User: The target is a phage-related protein from Pseudomonadota: MKKISAHFFKTDSGNQPVKEWLLMLGDPDKKIIGQDIKSIEFGWPRDYQPPTLVKNLHGKVNEVRSNISDGRIARVLFAVIDQKMVLLHGFVKKSQKTPKADLDLAKSRLRDYERG

The starting binder is a nanobody, numbered sequentially along its chain: QVQLQESGGGSVQAGGSLKLSCAASGRTLSDYDVGWFRQAPGQDREFVATIFTNGYTFYADSVKGRFTISRDNAKNTGYLQMNSLKPEDTAVYYCAAEPPFPPLEPEPSVYWGQGTQVTVSS

The predicted pose of the binder on its target:
């Protein structure tokens, strides 16, 4: 039984940026990211695997980090609202630290989601 | 298309053990998460355990510590080891195969076996 369910954030124009981003990745990378998201769905808030899979960044904004092909790290920023794992922003960076611009985008989308 | 065949069900006294098998054909099971579900008479089908393609496992609270899910991709087979069985574990047990990220696919399908009966008498 899943503890929470993943949902793609939708912009006012109807776009789903995380879904679109995932569809641009190769199948092996999508599989890895999907399994990490599914681990959070089953294990939230404390029993997802590995225990280091999720980092809280700011307030309700969390990050899942996936080790994908060619030594890259995919990051998906999300919030849990009313039993929903809302997928706010996805990107690939080598840096350990989440860039401010990416965090700010996720925060903005969370505010948009909660307003409406 | 994946075809699933469960085996290993039967009758056992409380405290006993059974090992269920889920043999796959048609496609390799290595591309799917494997799940076990069960349905007791008059109840909805309930989740028991799952093992992801990457080996991570999750269990229902009612079976945690007593059941162990595993897979052998070389044999194209999933397993459910059931220990310390209780009468409330009596059910038809179903194997399931699911893609790792179904929300991205237009045709996400859970493939089901036909089920195997497990009966635990007191």
């Amino acid at each position: 039984m899943k503890k929470i369910s993943a949902h793609f954030f939708k912009t006012d124009s109807g776009n789903q940026p995380v879904k679109e981003w995932l569809l641009m990745l190769g199948d092996p990378d999508k599989k890895i990211i999907g399994q990490d998201i599914k681990s959070i769905e089953f294990g939230w808030p404390r029993d997802y695997q590995p225990p280091t899979l999720v980092k809280n960044l700011h307030g309700k904004v969390n990050e899942v980090r996936s080790n994908i092909s060619d030594g890259r790290i995919a990051r998906v920023l999300f919030a849990v609202i009313d039993q929903k794992m809302v997928l706010l922003h996805g990107f690939v960076k080598k840096s350990q630290k989440t860039p401010k611009a990416d965090l700010d985008l996720a925060k903005s989308r969370l505010r948009d989601y909660e307003r409406g | 298309q994946v075809q699933l065949q469960e085996s290993g069900g039967g009758s056992v006294q409380a405290g006993g053990s059974l090992k269920l098998s889920c043999a796959a054909s048609g496609r390799t099971l290595s591309d799917y998460d494997v799940g076990w579900f069960r349905q007791a008479p008059g109840q909805d089908r309930e989740f028991v355990a799952t093992i992801f393609t990457n080996g991570y496992t999750f269990y229902a609270d009612s079976v945690k510590g007593r059941f162990t899910i595993s897979r052998d991709n070389a044999k194209n087979t999933g397993y459910l080891q059931m220990n310390s069985l209780k009468p409330e574990d009596t059910a038809v047990y179903y194997c399931a195969a699911e893609p790792p990220f179904p929300p991205l696919e237009p045709e996400p399908s859970v493939y089901w076996g036909q089920g195997t009966q497990v009966t635990v008498s007191s």

How does it sit on the target?

Advisor: It lies across the target helix bearing K31, Q35, K38, S39 and F42. The binder's F47, T50, F52 and F58 gather around target F42, while its D33 and E98 form salt bridges with K38. CDR2 also reaches the target loop at Q49 and P50, and CDR3 extends toward F8, L22 and L23. All structures and outcomes here come from computation, with no affinity measured. Each variant is compared with the parent sequence, meaning the best design so far.

User: True or false: the T53W variant and the parent sequence bind about equally.

Advisor: False; the variant is predicted to bind better. In CDR2, threonine touches target K31 and hydrogen-bonds to Q35. Tryptophan rests against both and bonds to Q35 through its backbone. Its broad ring probably covers the hydrocarbon stems of these polar residues more fully. T53W is carried forward.

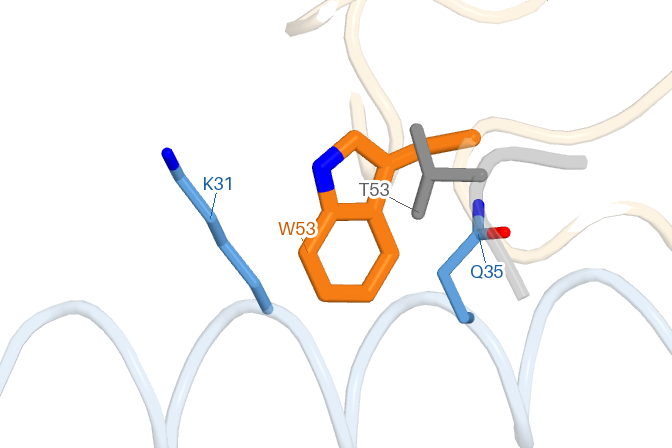
T53W beside target K31 and Q35, with the old side chain gray, the new one orange and target residues blue. Throughout, dashed lines are the polar contacts of just the one model drawn; the text goes by what most predictions agree on, which may be fewer bonds.

User: What would you expect from N54I?

Advisor: Expect much weaker binding. This CDR2 asparagine only grazes target Q35. Isoleucine makes fuller contact, but the backbone hydrogen bond from binder P99 to target K38 disappears. A branched side chain with no polar group may fit poorly beside the glutamine.

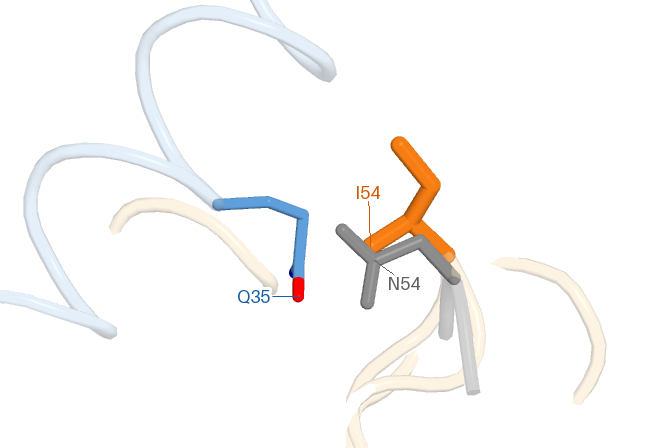
N54I beside target Q35.

User: Choose one label for D33N: beneficial, detrimental or neutral.

Advisor: Detrimental, and heavily so in the prediction. Asparagine keeps this CDR1 position's hydrogen bond to target Q35 but cannot form the salt bridge with K38. Backbone bonds from binder P99 and P100 also go. Removing the charge with nothing to compensate may loosen the neighbouring CDR3.

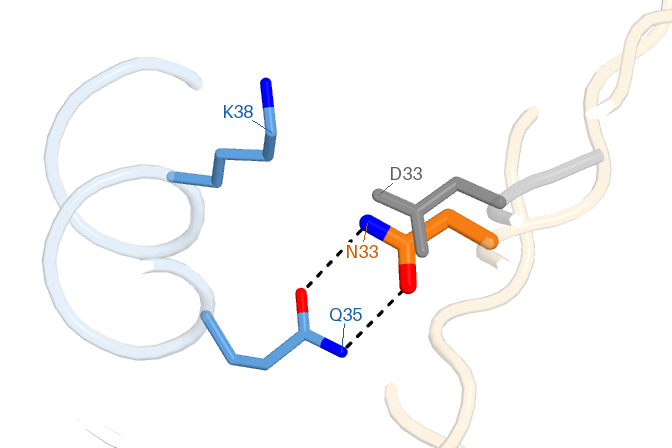
D33N with target Q35 and K38.

User: Does the F101V variant lose affinity for the target?

Advisor: Yes, a large loss is predicted. The CDR3 phenylalanine reaches target A6, F8, G34 and I37, whereas valine merely brushes G34. Glycine has no side chain and leaves room on the helix surface, which valine is probably too short to fill.

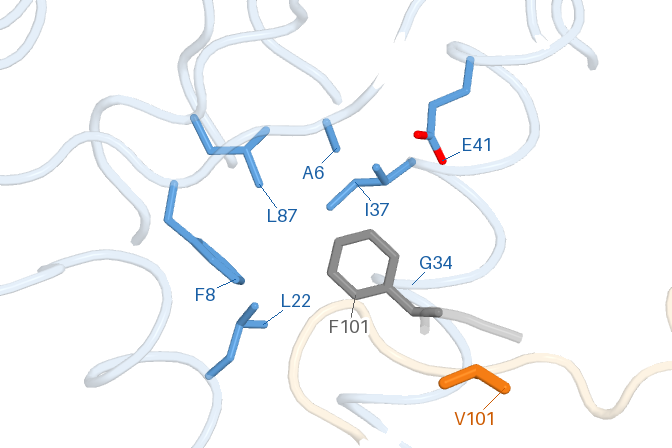
F101V among target A6, F8, L22, G34 and I37.

User: Is Y56F favourable or unfavourable for binding?

Advisor: Strongly unfavourable, by prediction. The CDR2 ring still meets target Q49 without its hydroxyl, and now touches P50 too. Farther away, binder P100 loses contact with Q35, and F101 with A6. The local contacts do not explain so large a drop.

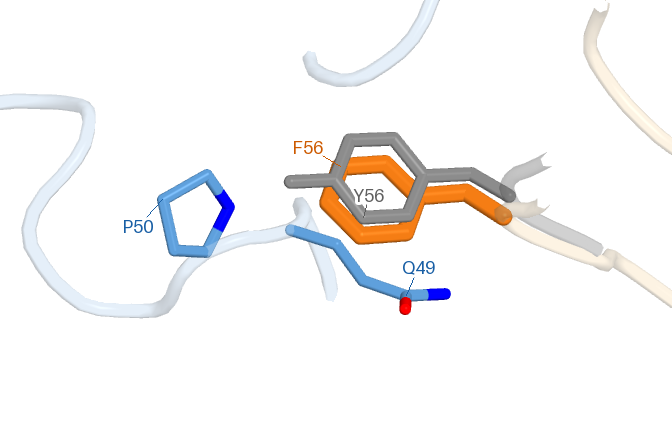
Y56F beside target Q49 and P50.

User: True or false: F52L leaves binding about the same.

Advisor: False; the variant is predicted to bind far worse. This CDR2 phenylalanine lies against target Q35, K38, S39 and F42, and with leucine no reliable binding arrangement emerges. A flat ring may be needed to span this stretch of helix.

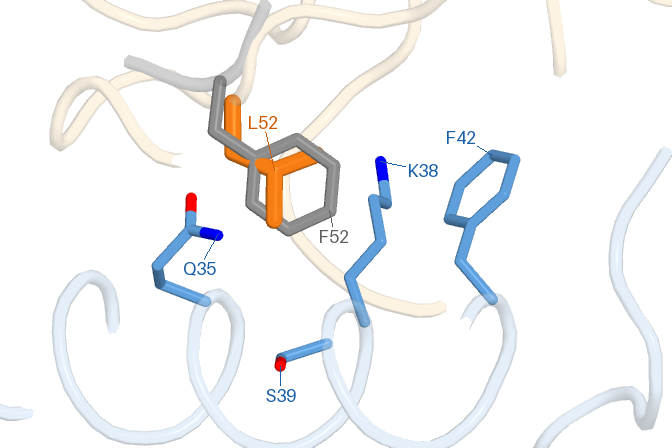
F52L with target Q35, K38, S39 and F42.

User: What would you expect from F52Y?

Advisor: Again, expect much weaker binding. The model cannot place this variant with confidence, so there are no new contacts to inspect. Tyrosine keeps the ring, suggesting that its hydroxyl is unwelcome in a snug site. Neither replacement matches phenylalanine.

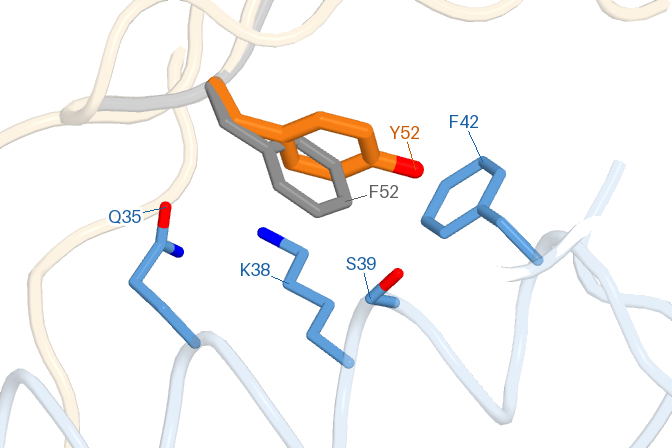
F52Y laid onto the parent's pose, with target Q35, K38, S39 and F42.

User: Which label fits F58L: beneficial, detrimental or neutral?

Advisor: Detrimental, by a wide predicted margin. Phenylalanine in CDR2 touches target S39, F42 and Q49; leucine keeps only F42. The binder shifts, pulling its F47 off M1 and its T50 off F42, although its E98 gains a salt bridge with K2. The ring seems to help seat this whole region.

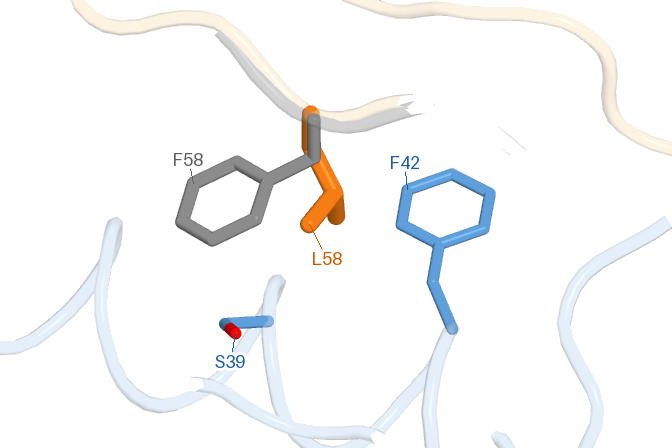
F58L near target S39 and F42, with the old binder laid onto the new pose.

User: Does P103I cost affinity?

Advisor: No, it gains affinity in the prediction. The CDR3 proline touches target F8, while isoleucine reaches both F8 and A6. Binder F101 also picks up target L22 and I33, and hydrogen bonds around Q35 rearrange. A longer hydrophobic side chain plausibly covers this nonpolar strand surface better. The parent sequence now carries T53W+P103I.

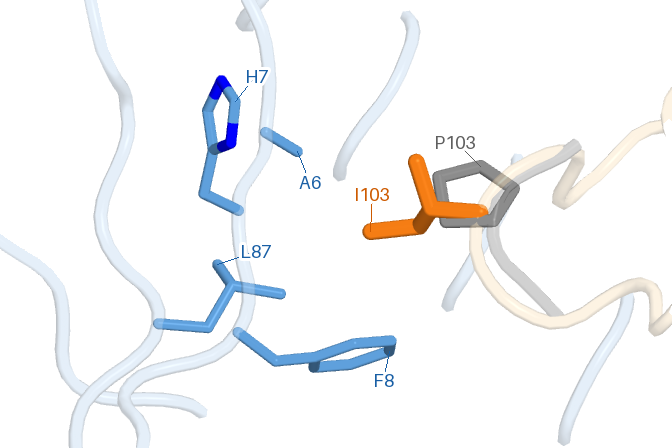
P103I with target A6, H7, F8 and L87.

User: Is D33H favourable or unfavourable?

Advisor: Neither; it looks neutral in the model. Histidine gives up the salt bridge to target K38 but rests against K38 and Q35, while binder D31 and W53 make new contacts with target K31. These may supply the compensation that asparagine lacked, though the parent also differs. The charge is apparently replaceable, but D33 stays.

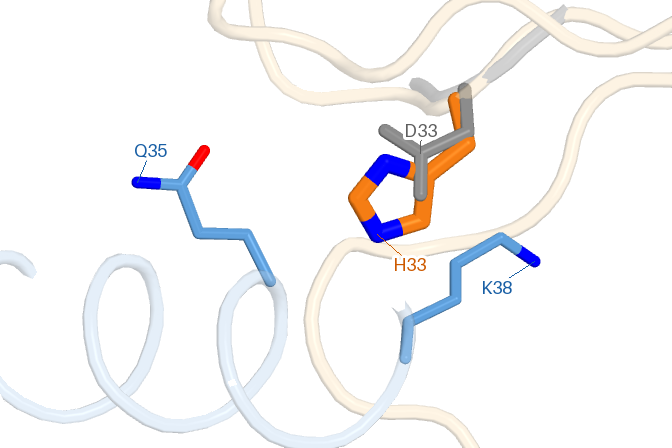
D33H with target Q35 and K38.

User: True or false: the N54Y variant binds about as well as the parent sequence.

Advisor: True, they are predicted to bind about equally. In this parent, asparagine touches and hydrogen-bonds to target Q35. Tyrosine keeps the touch and bonds to D36, including its backbone. Its polar tip may explain why it is tolerated where isoleucine, in an earlier parent, is not. The added bonds bring no clear gain, so N54 remains.

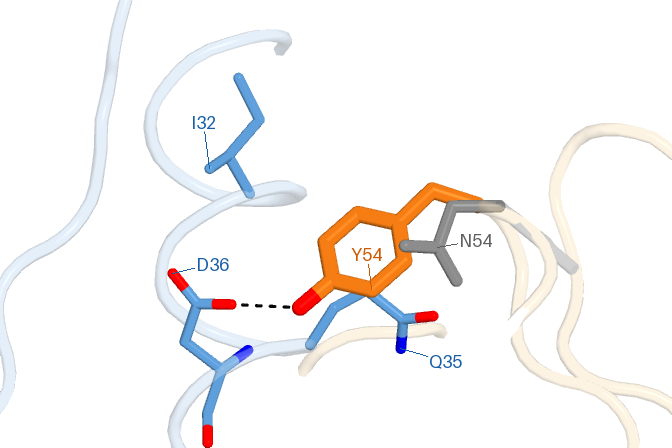
N54Y with target I32, Q35 and D36.

User: What would you expect from W53F?

Advisor: Expect roughly unchanged binding. Phenylalanine keeps tryptophan's contact with target K31 and also meets Q35, while binder N54 lets go of Q35. Either aromatic ring seems able to cover this part of the helix. W53 is retained.

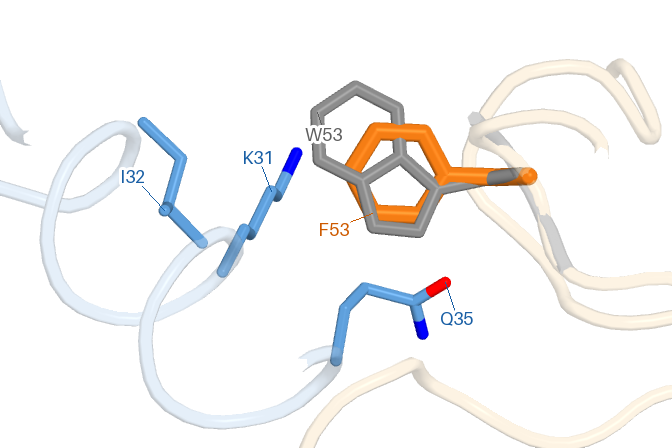
W53F with target K31, I32 and Q35.

User: Is P100L beneficial, detrimental or neutral?

Advisor: Beneficial, according to the prediction. Leucine preserves this CDR3 position's contact with target K31 and adds a backbone hydrogen bond to Q35. Binder D33 and W53 also regain bonds to Q35, although N54 loses one and the salt bridges from binder D31 and E98 disappear. Releasing proline's constraint may let the loop settle more comfortably. The parent sequence becomes T53W+P103I+P100L.

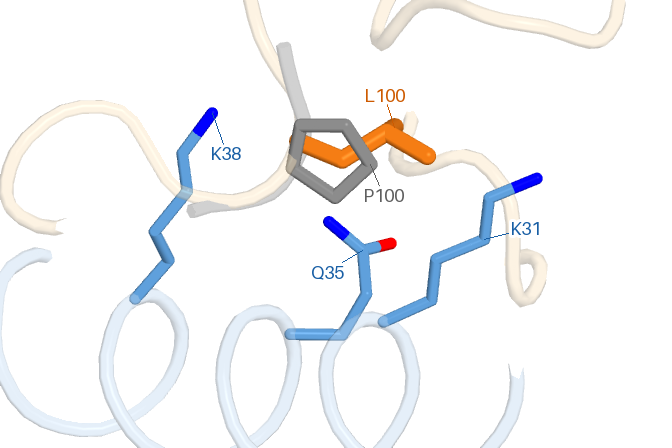
P100L with target K31, Q35 and K38.

User: Does the D31M variant lose affinity?

Advisor: No, predicted affinity is preserved. The binder's CDR1 aspartate has only a glancing contact with target K31, and methionine makes no lasting contact. The position appears peripheral in this parent, and the change is not kept.

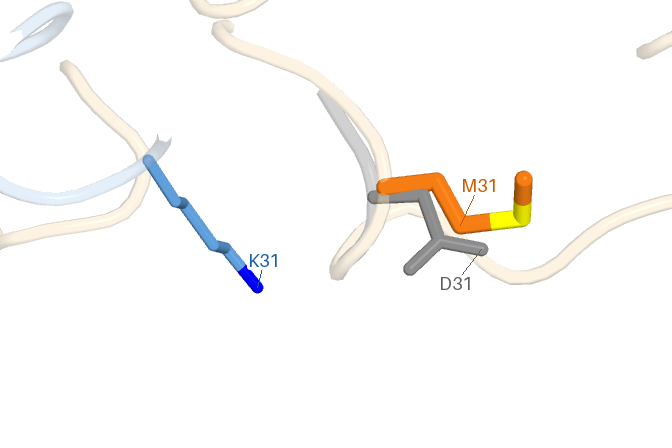
D31M near target K31.

User: Is P102V favourable or unfavourable for binding?

Advisor: Unfavourable, with a large predicted drop. This CDR3 proline sits against target K38, whereas valine only skims K2. Binder P99 loses its backbone bond to K38 and F101 leaves I37, even as E98 recovers its salt bridge. This proline probably holds the loop in a shape that positions its neighbours.

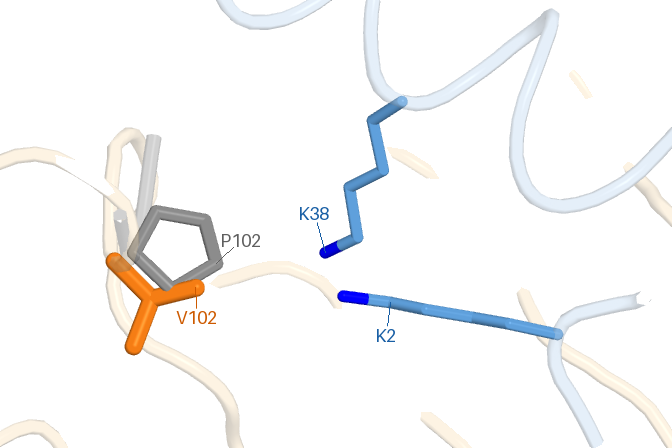
P102V with target K2 and K38.

User: True or false: F58R and the parent sequence bind about equally.

Advisor: False; predicted binding is far worse. In place of the ring's contacts with target S39, F42 and Q49, the model offers no dependable complex. Flexible, charged arginine is probably a poor partner for F42. Together with the leucine result, this points to a preference for an aromatic ring.

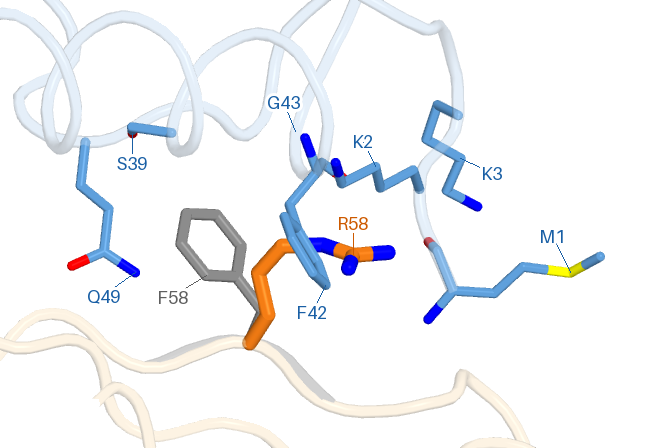
F58R laid onto the parent's pose, with target residues including K2, S39, F42 and Q49.

User: What would you expect from I103L?

Advisor: Expect little change in binding. Leucine touches target A6 and F8 just as isoleucine does, suggesting that hydrophobic bulk matters more here than the position of the branch. I103 stays.

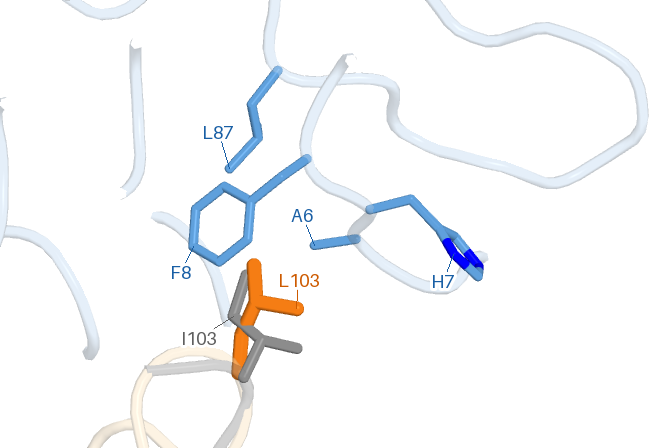
I103L with target A6, H7, F8 and L87.

User: Which design comes out best overall?

Advisor: T53W+P103I+P100L, which has a confidently modelled interface and is predicted to bind far better than the start. Its sequence is: QVQLQESGGGSVQAGGSLKLSCAASGRTLSDYDVGWFRQAPGQDREFVATIFWNGYTFYADSVKGRFTISRDNAKNTGYLQMNSLKPEDTAVYYCAAEPLFPILEPEPSVYWGQGTQVTVSS

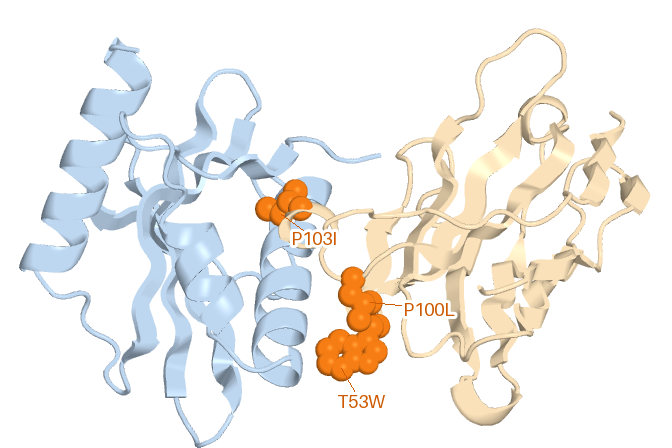
The final complex, with the target pale blue, the binder pale orange and the changed side chains as orange spheres.

User: What does this target want from a binder?

Advisor: The predictions favour close coverage of its helix and the adjoining nonpolar surface. Phenylalanines carry much of the interface: binder F52 and F58 around target S39 and F42, and F101 by G34 and I37. They also favour an aromatic ring at binder position 53 over target K31 and Q35, leucine at 100, and isoleucine or leucine at 103 against target A6 and F8.

Near target Q35 and K38, binder position 33 does well with aspartate or histidine, and 54 with asparagine or tyrosine. Binder P102 is worth keeping, probably for loop shape, as is Y56, for reasons that remain unclear.

The predictions argue against shrinking those phenylalanines, adding a hydroxyl at 52, or placing arginine at 58, asparagine at 33 or isoleucine at 54. Extra hydrogen bonds or salt bridges do not by themselves ensure better predicted binding.